Engineer: A tyrosine on a strand of the target, a PqqD family peptide modification chaperone from Salinibacter, meets our 93-residue minibinder through both side-chain packing and backbone pairing.

The target is: MELVTMELTESSTVKAVDHQTSAEVDGENVVLDLENGVYYGLNPVGTQVWNRIQEPVSIGQIVTDLTSEYDVDYERCFDDVVSLLEDLAENGLIVVED

The starting binder is: SNKELEARIESYLDKVVKTLSNPEVPENEKIIIRVILEFILENADEEENEDFIYPLLGGEEYDEEEKKFYSIYARKARLPKALIRKLKEELQQ

Predicted complex (target, then binder):
């Protein structure tokens, strides 16, 4: 049986799972999955990504919003956002709604 | 004790006090922050505890007023079972 690695694209829609416990301190979010014993401490930009995915949103929209606010090119921002989202998905903290 | 760890804990404490004093912060978030802080303080005396405490402390400061200052990163860690138990206890549904 071949394992299929998730492939995230600009059109992929992502959303944080509903049962997450989180708190924000000084613009940085702590995301906790108490069932699996997983902790994520997000820096300020990572926290903005986490806040946007509390409702379904496309990766393209996330990257567009971030590149409008920060001096970073689209492709670099896309790669960084996808890397974070893949990490979160691996730990069951988000779902992909394609 | 580790001076770097102590400095990080002191910085985290300052941020936590500000957050706990903010009436706009939801009560459940204040509970989470307080329990994590108490766990850090109870376990910070030994260098061997550094590996599970350090990820809980939050990251390097980011200047929110410099909008062109960009990075995305996350600290990932397993939560100690004692901390999970305390969090579940305090956040009873």
């Amino acid at each position: 049986m071949e394992l299929v690695t998730m492939e995230l694209t600009e059109s992929s829609t992502v959303k944080a799972v509903d049962h997450q416990t989180s708190a924000e301190v000084d613009g940085e979010n702590v995301v906790l999955d108490l069932e699996n014993g997983v902790y994520y401490g997000l820096n300020p930009v990572g926290t903005q990504v986490w806040n946007r995915i509390q409702e379904p949103v496309s990766i393209g929209q996330i990257v567009t919003d971030l590149t409008s606010e920060y001096d970073v090119d689209y492709e670099r921002c896309f790669d960084d956002v996808v890397s974070l989202l893949e990490d979160l998905a691996e730990n069951g903290l988000i779902v992909v709604e394609d | 004790s580790n001076k770097e760890l102590e400095a990080r804990i002191e910085s985290y404490l300052d941020k936590v006090v500000k957050t706990l004093s903010n009436p706009e912060v939801p009560e459940n978030e204040k509970i989470i922050i307080r329990v994590i802080l108490e766990f850090i303080l109870e376990n910070a005396d030994e260098e061997e505890n550094e590996d599970f405490i350090y990820p809980l402390l939050g990251g390097e400061e980011y200047d929110e007023e410099e909008k062109k200052f960009y990075s995305i990163y996350a600290r990932k860690a397993r939560l100690p079972k004692a901390l999970i138990r305390k969090l579940k206890e305090e956040l009873q549904q």

Analyst: That is target Y39. All structures and binding changes here are computed, with no measurement to confirm them. Each trial edits the best design so far, the template.

Engineer: Take E29R/I32A/L87G. In the binder's second helix, E29 touches target A23 and hydrogen-bonds to the E24 backbone, while I32 covers target T21 to A23. Binder L87 meets target L32 and L34.

Analyst: Predicted affinity is much lower, and no reliable pose emerges. Stripping two hydrophobic side chains may contribute, as may the charge reversal.

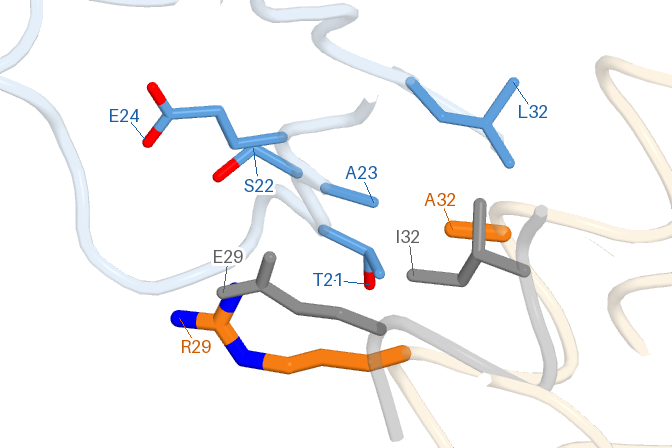
I32A and E29R near target T21 to E24, with old side chains gray, new ones orange and target residues blue. In every panel, a dashed line is a polar contact in that particular model; the text follows the consensus of the predictions, so the two can differ.

Engineer: What about E29K/I36V/K67Y? E29 holds the target's E24 backbone, I36 grazes target V30, and K67 has no lasting partner.

Analyst: Predicted affinity is lower. K29 hydrogen-bonds to target S22 instead, perhaps a poor exchange, and V36 and Y67 make no stable contact.

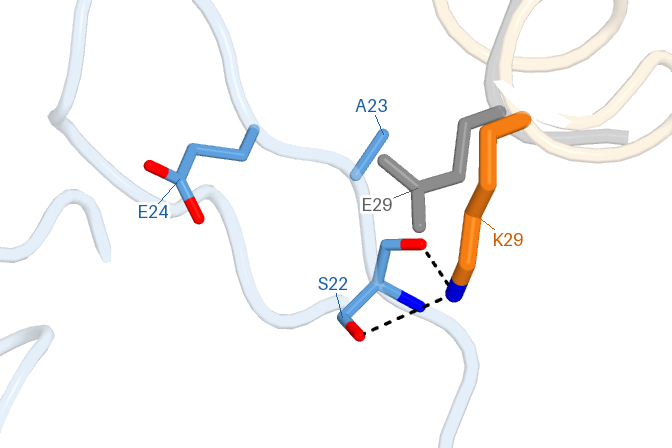
E29K beside target S22, A23 and E24.

Engineer: And E64D/Y70F/I72E? In this binder loop, E64 is free, Y70 lies against target V45, Y70, V72 and C77 and hydrogen-bonds to D80, and I72 meets target V45, D80, V81 and L84.

Analyst: Predicted affinity is about the same, so the template stays. F70 and E72 largely disengage, but binder F69 reaches target C77, suggesting the loop can compensate.

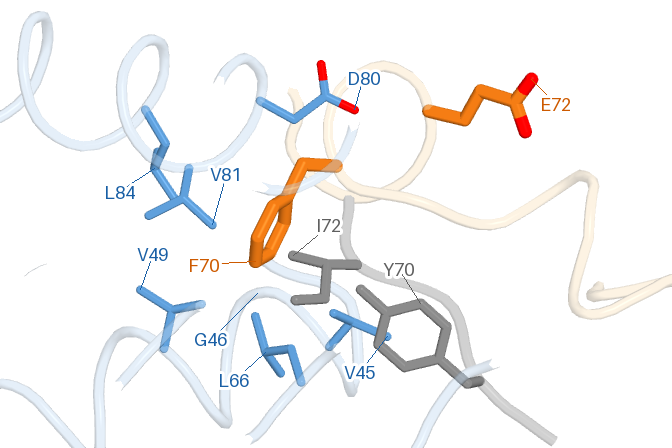
Y70F and I72E near target V45, D80 and L84, with the old binder laid onto the new pose.

Engineer: E29I/Y70F/K76L? Besides the E29 and binder Y70 contacts, this involves strand residue K76, which rests on target Y40 and forms a salt bridge with D87.

Analyst: That gives far lower predicted affinity. All three still pack, but their polar bonds to target E24, D80 and D87 vanish, a plausible cost of purely hydrophobic replacements.

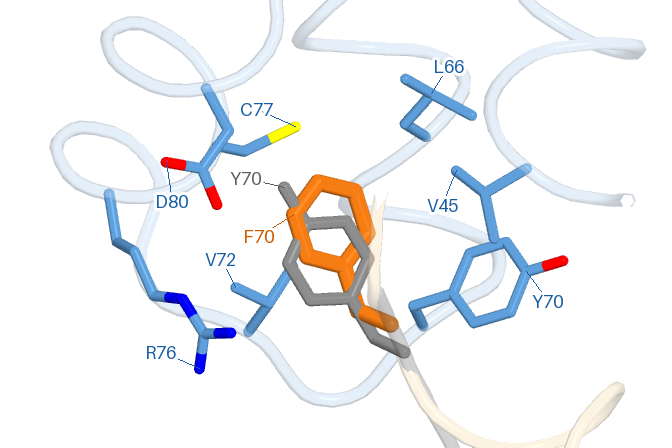
Binder Y70F among target V45, Y70, C77 and D80.

Engineer: Consider L56F/K76R/L79Y. L56 contacts target Y39, K76 pairs with target D87, and loop residue L79 nestles against target L32 and G37 to Y39.

Analyst: Predicted affinity is much lower. F56 reaches target V30 and R76 keeps the bridge, but Y79 packs only against target Y39, and binder Y70 loses its bond to target D80. Tyrosine may fit the leucine's site poorly.

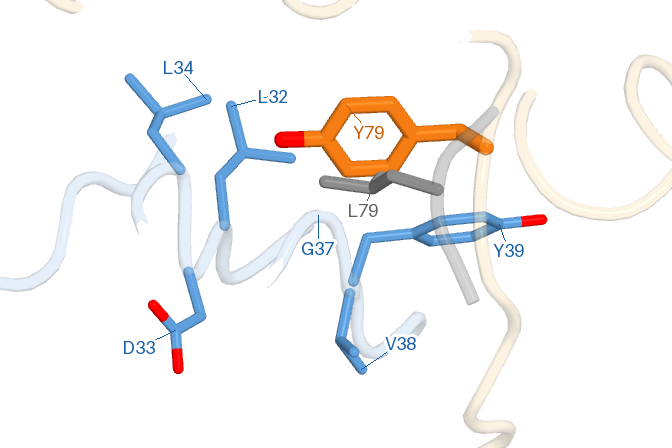
L79Y beside target L32, G37 and Y39.

Engineer: How does E60Y/I72Q fare? Loop residue E60 has no regular partner, and I72 sits against the target's helices.

Analyst: Predicted affinity hardly moves. The Q72 backbone bonds to target N43, and binder Y73 picks up target V45, G46 and D80, possibly replacing the lost packing.

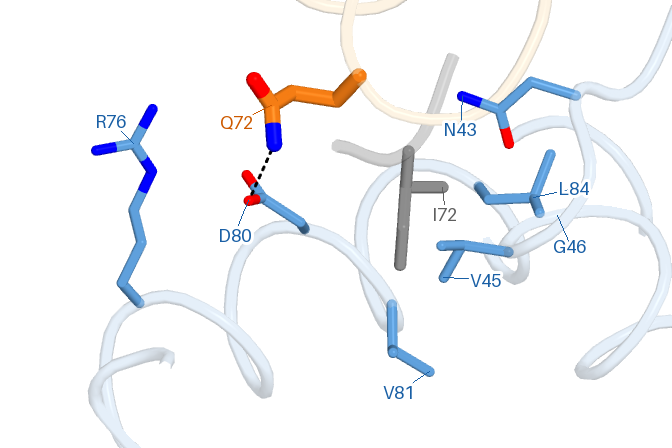
I72Q near target N43, V45 and D80.

Engineer: And P55V/L56A/I72P? In the third helix, P55 and L56 make backbone hydrogen bonds to target Y39, while I72 contacts those same target helices.

Analyst: Predicted affinity is higher, and this becomes the template. V55 leans on target Y39, which A56 only brushes. P72 bonds through its backbone to target N43, and binder Y73 takes over target V45 from binder Y70. Proline may steady the approach to the strand, though no edit is isolated.

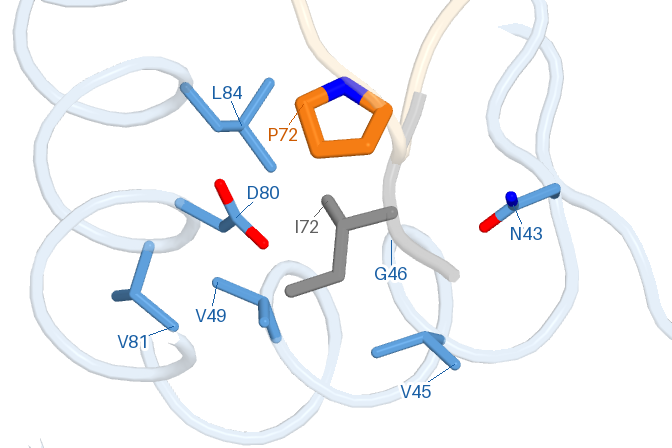
I72P near target N43, V45 and D80.

Engineer: Then A56L/L79Y? A56 skims target Y39, and L79 covers target L32 and G37 to Y39.

Analyst: Here predicted affinity is far lower. L56 regains target Y39 as binder V55 loses it, and Y79 keeps the leucine's partners. Crowding is possible, but the contacts don't explain so large a drop.

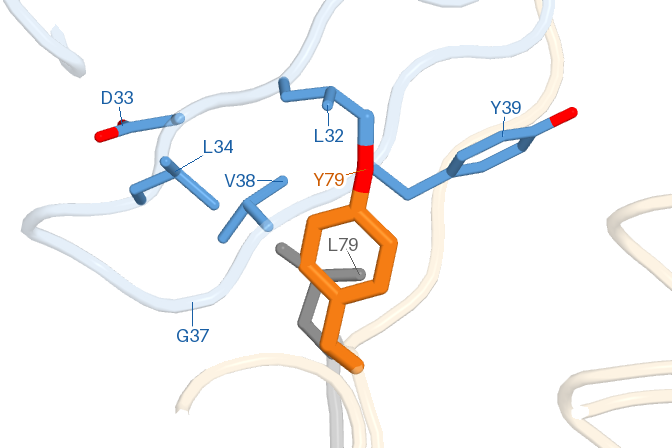
L79Y against target L32 and G37 to Y39.

Engineer: What of I32N/A77L? I32 covers target T21 to A23, and A77 pairs backbones with target Y39.

Analyst: Predicted affinity is much lower, with no dependable pose. Either lost hydrophobic packing or added bulk on the strand could be responsible.

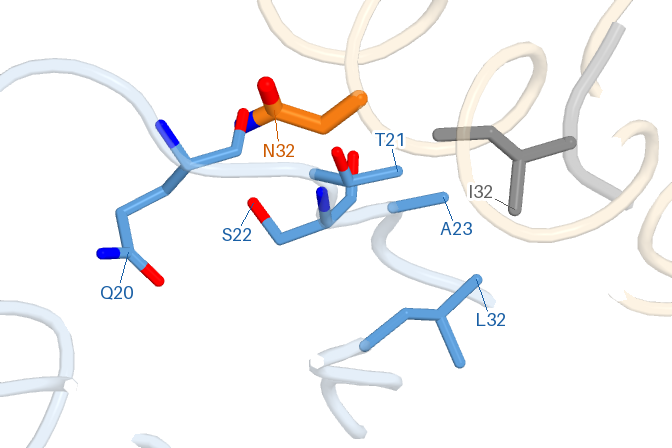
I32N near target T21 to A23, with the variant laid onto the earlier design's pose.

Engineer: S71I/R75F/K76T? S71 grazes target D80 and L84, R75 pairs with and lies over target G41, and K76 contacts target V38, Y40 and D87.

Analyst: The result is far lower predicted affinity. I71 gains target L84 and D87, but F75 keeps only its backbone bond and T76 only target Y40. The long, basic side chains may suit this acidic target better.

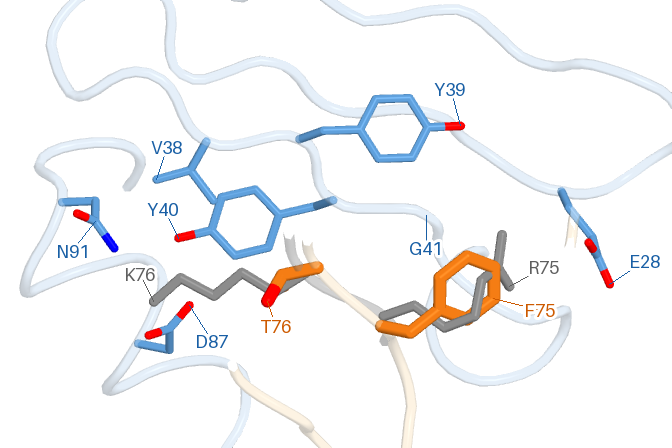
K76T and R75F near target E28, Y40, G41 and D87.

Engineer: How about E29Q/I32N/F52I? E29 and I32 span target T21 to E24, and F52, in the third helix, touches target Y39.

Analyst: Predicted affinity is much lower, and the binder cannot be placed reliably. That has accompanied each replacement of I32, hinting at an anchor, though other edits always came along.

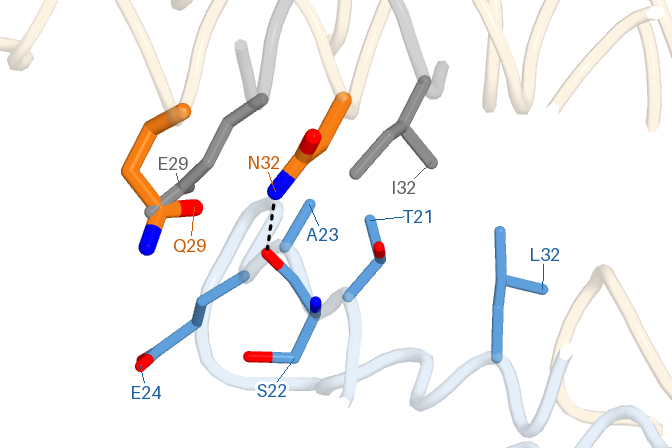
I32N and E29Q by target T21 to E24.

Engineer: And D14K/T19E, in the first helix? D14 has no lasting contact, and T19 skims target E24 to D26.

Analyst: Predicted affinity is essentially unchanged. K14 stays free and E19 rests against target V25, so both positions seem peripheral. Neither edit is kept.

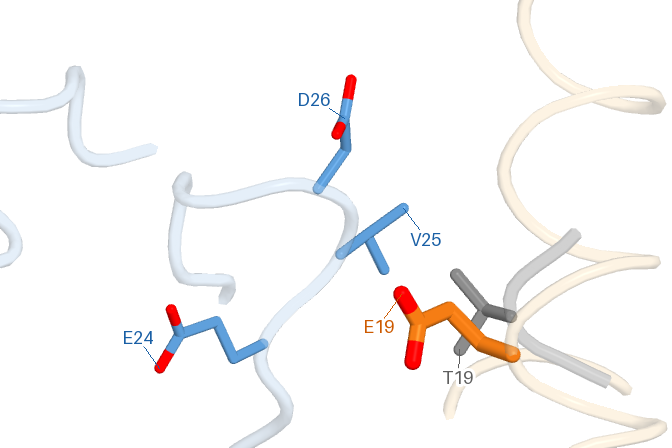
T19E beside target E24, V25 and D26.

Engineer: Take E29Q/P72S/A77V. The old residues hydrogen-bond to target E24, N43 and Y39, respectively.

Analyst: Predicted affinity comes out far lower. Q29 keeps its bond, but S72 and V77 lose stable contact. A looser loop or a branched side chain may upset the strand pairing.

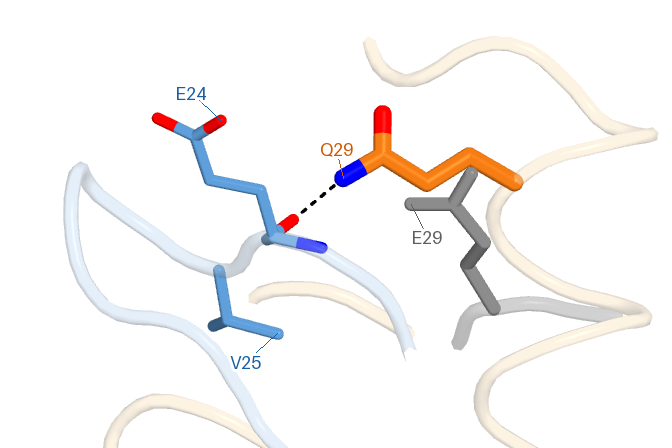
E29Q near target E24 and V25, with the old binder laid onto the new pose.

Engineer: I33S/K88R? From their helices, I33 touches target A23 and V25, and K88 touches target L34.

Analyst: Predicted affinity stays level, and the template stands. S33 makes only glancing contact, while R88 bonds to the target's L34 backbone and binder I32 gains target L32. These changes may cancel out.

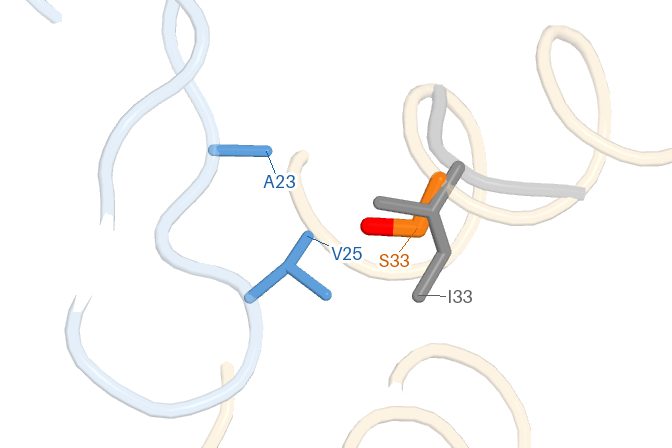
I33S beside target A23 and V25.

Engineer: What happens with K76M/A77V/L79K? K76 bridges to target D87, while A77 and L79 pair backbones with target Y39 and G37.

Analyst: Predicted affinity is much lower. V77 finds target Y40 and N91, but M76 and K79 hardly engage, and all those bonds disappear. The strand probably slips, and lysine seems ill suited to a hydrophobic patch.

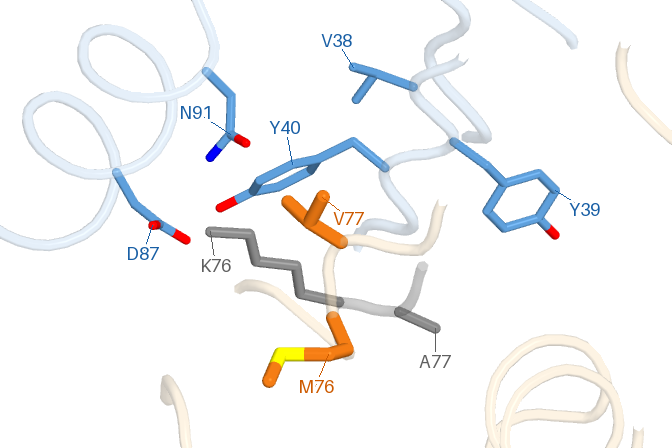
K76M and A77V near target Y39, Y40, D87 and N91.

Engineer: And S71A/R75G? S71 lightly contacts target D80 and L84, and R75 lies along target G41.

Analyst: This yields far lower predicted affinity. A71 bonds to target N43 and G75 still pairs with target G41, but the pose shifts and binder P72 and Y73 lose their bonds to target N43. Glycine may make the strand too flexible.

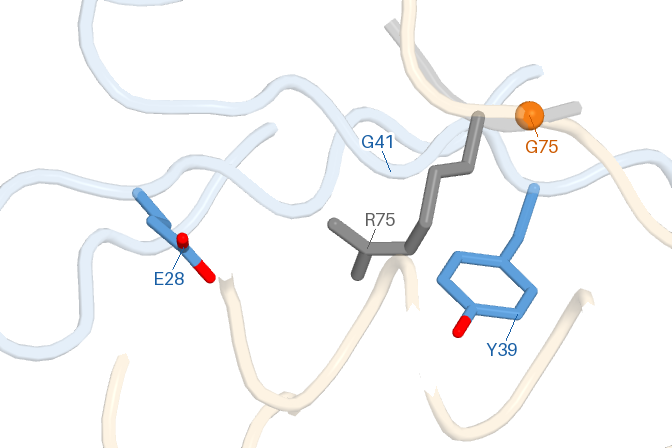
R75G near target E28, Y39 and G41.

Engineer: Consider Y73E/A74M, in the strand. Y73 pairs with target N43 and touches V45, G46, D80, V81 and L84. A74 just reaches target G41, L42 and L84.

Analyst: Predicted affinity is higher, making this the template. E73 keeps the pairing, M74 settles among target Y40, L42, D87 and L88, and binder F69 gains target V45 and Y70, although binder K76 loses its salt bridge. Methionine plausibly fills space that alanine left empty, but the two edits cannot be separated.

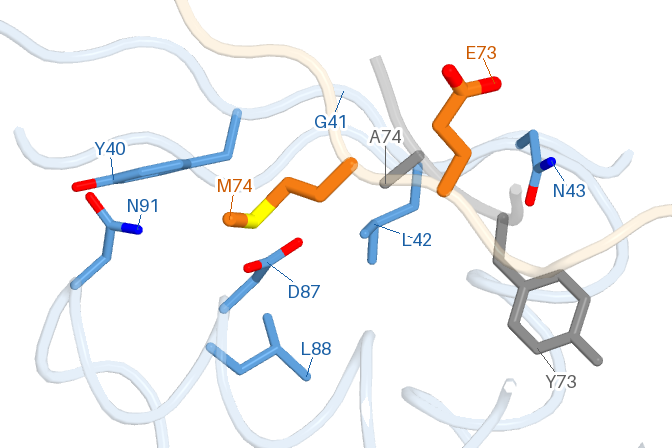
Y73E and A74M among target Y40, L42, N43 and L88.

Engineer: What about E29D/L79I? E29 holds target A23 and E24, and L79 occupies the patch between target L32 and Y39.

Analyst: There is little change in predicted affinity, so the template remains. D29 loses the bond to target E24 and I79 loses target L32, but their other contacts persist. Similar charge and size may be enough.

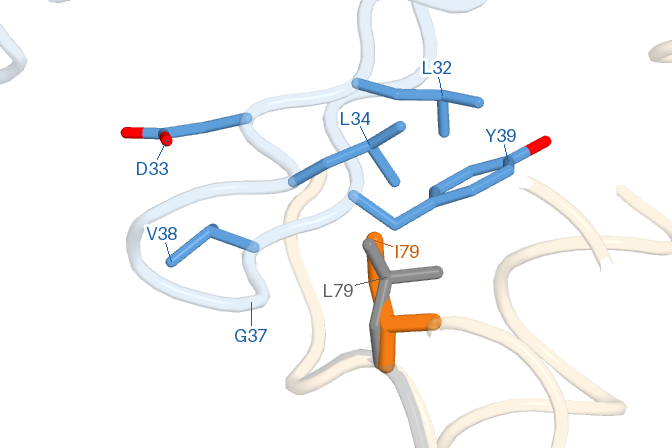
L79I beside target L32, G37 and Y39.

Engineer: And Y62W/L79W? Loop residue Y62 hydrogen-bonds to target E28 and touches P44, and L79 fills that same patch.

Analyst: Predicted affinity is much lower. W62 loses the hydrogen bond. W79 adds one to the target's V38 backbone, but binder I32, I84 and L87 each lose packing, suggesting the large ring displaces its neighbours.

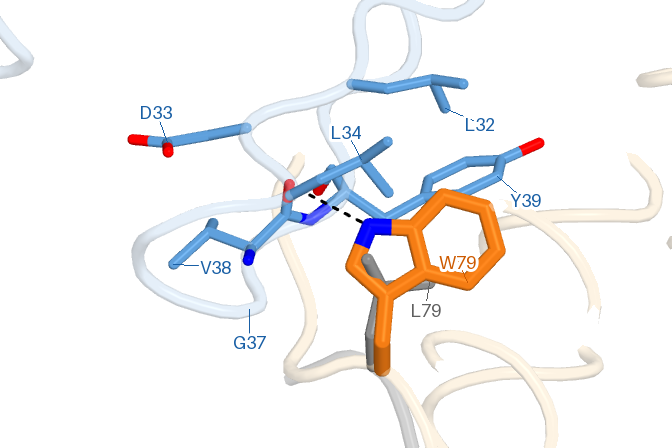
L79W against target L32 and G37 to Y39.

Engineer: Which design is best overall?

Analyst: The one carrying P55V/L56A/I72P/Y73E/A74M, with a confidently modelled interface and far higher predicted affinity than the start.

Its sequence is: SNKELEARIESYLDKVVKTLSNPEVPENEKIIIRVILEFILENADEEENEDFIYVALGGEEYDEEEKKFYSPEMRKARLPKALIRKLKEELQQ

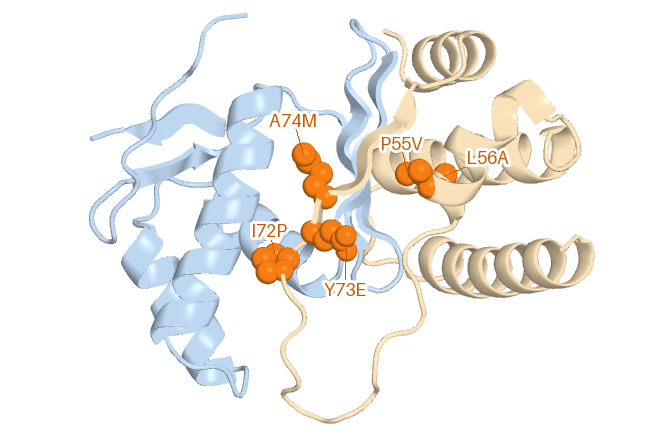
The final complex, with the target pale blue, the binder pale orange and side chains that differ from the start as orange spheres.

Engineer: So what does this target want from a binder?

Analyst: The predictions favor backbone pairing from binder positions 73, 75, 77 and 79 to target N43, G41, Y39 and G37. Along that stretch they favor methionine at 74 reaching target L42 and L88, long basic residues at 75 and 76, alanine at 77, and leucine or isoleucine at 79. Around it, they favor binder F52, V55 and A56 against target Y39, binder F69 and P72 against the target's helices, and hydrophobic I32 with an acidic residue at 29 near target A23.

Because the edits came in groups, single-position advice is inference. The predictions argue against aromatics or lysine at 79, larger residues at 77, glycine at 75, and small or polar residues at 32.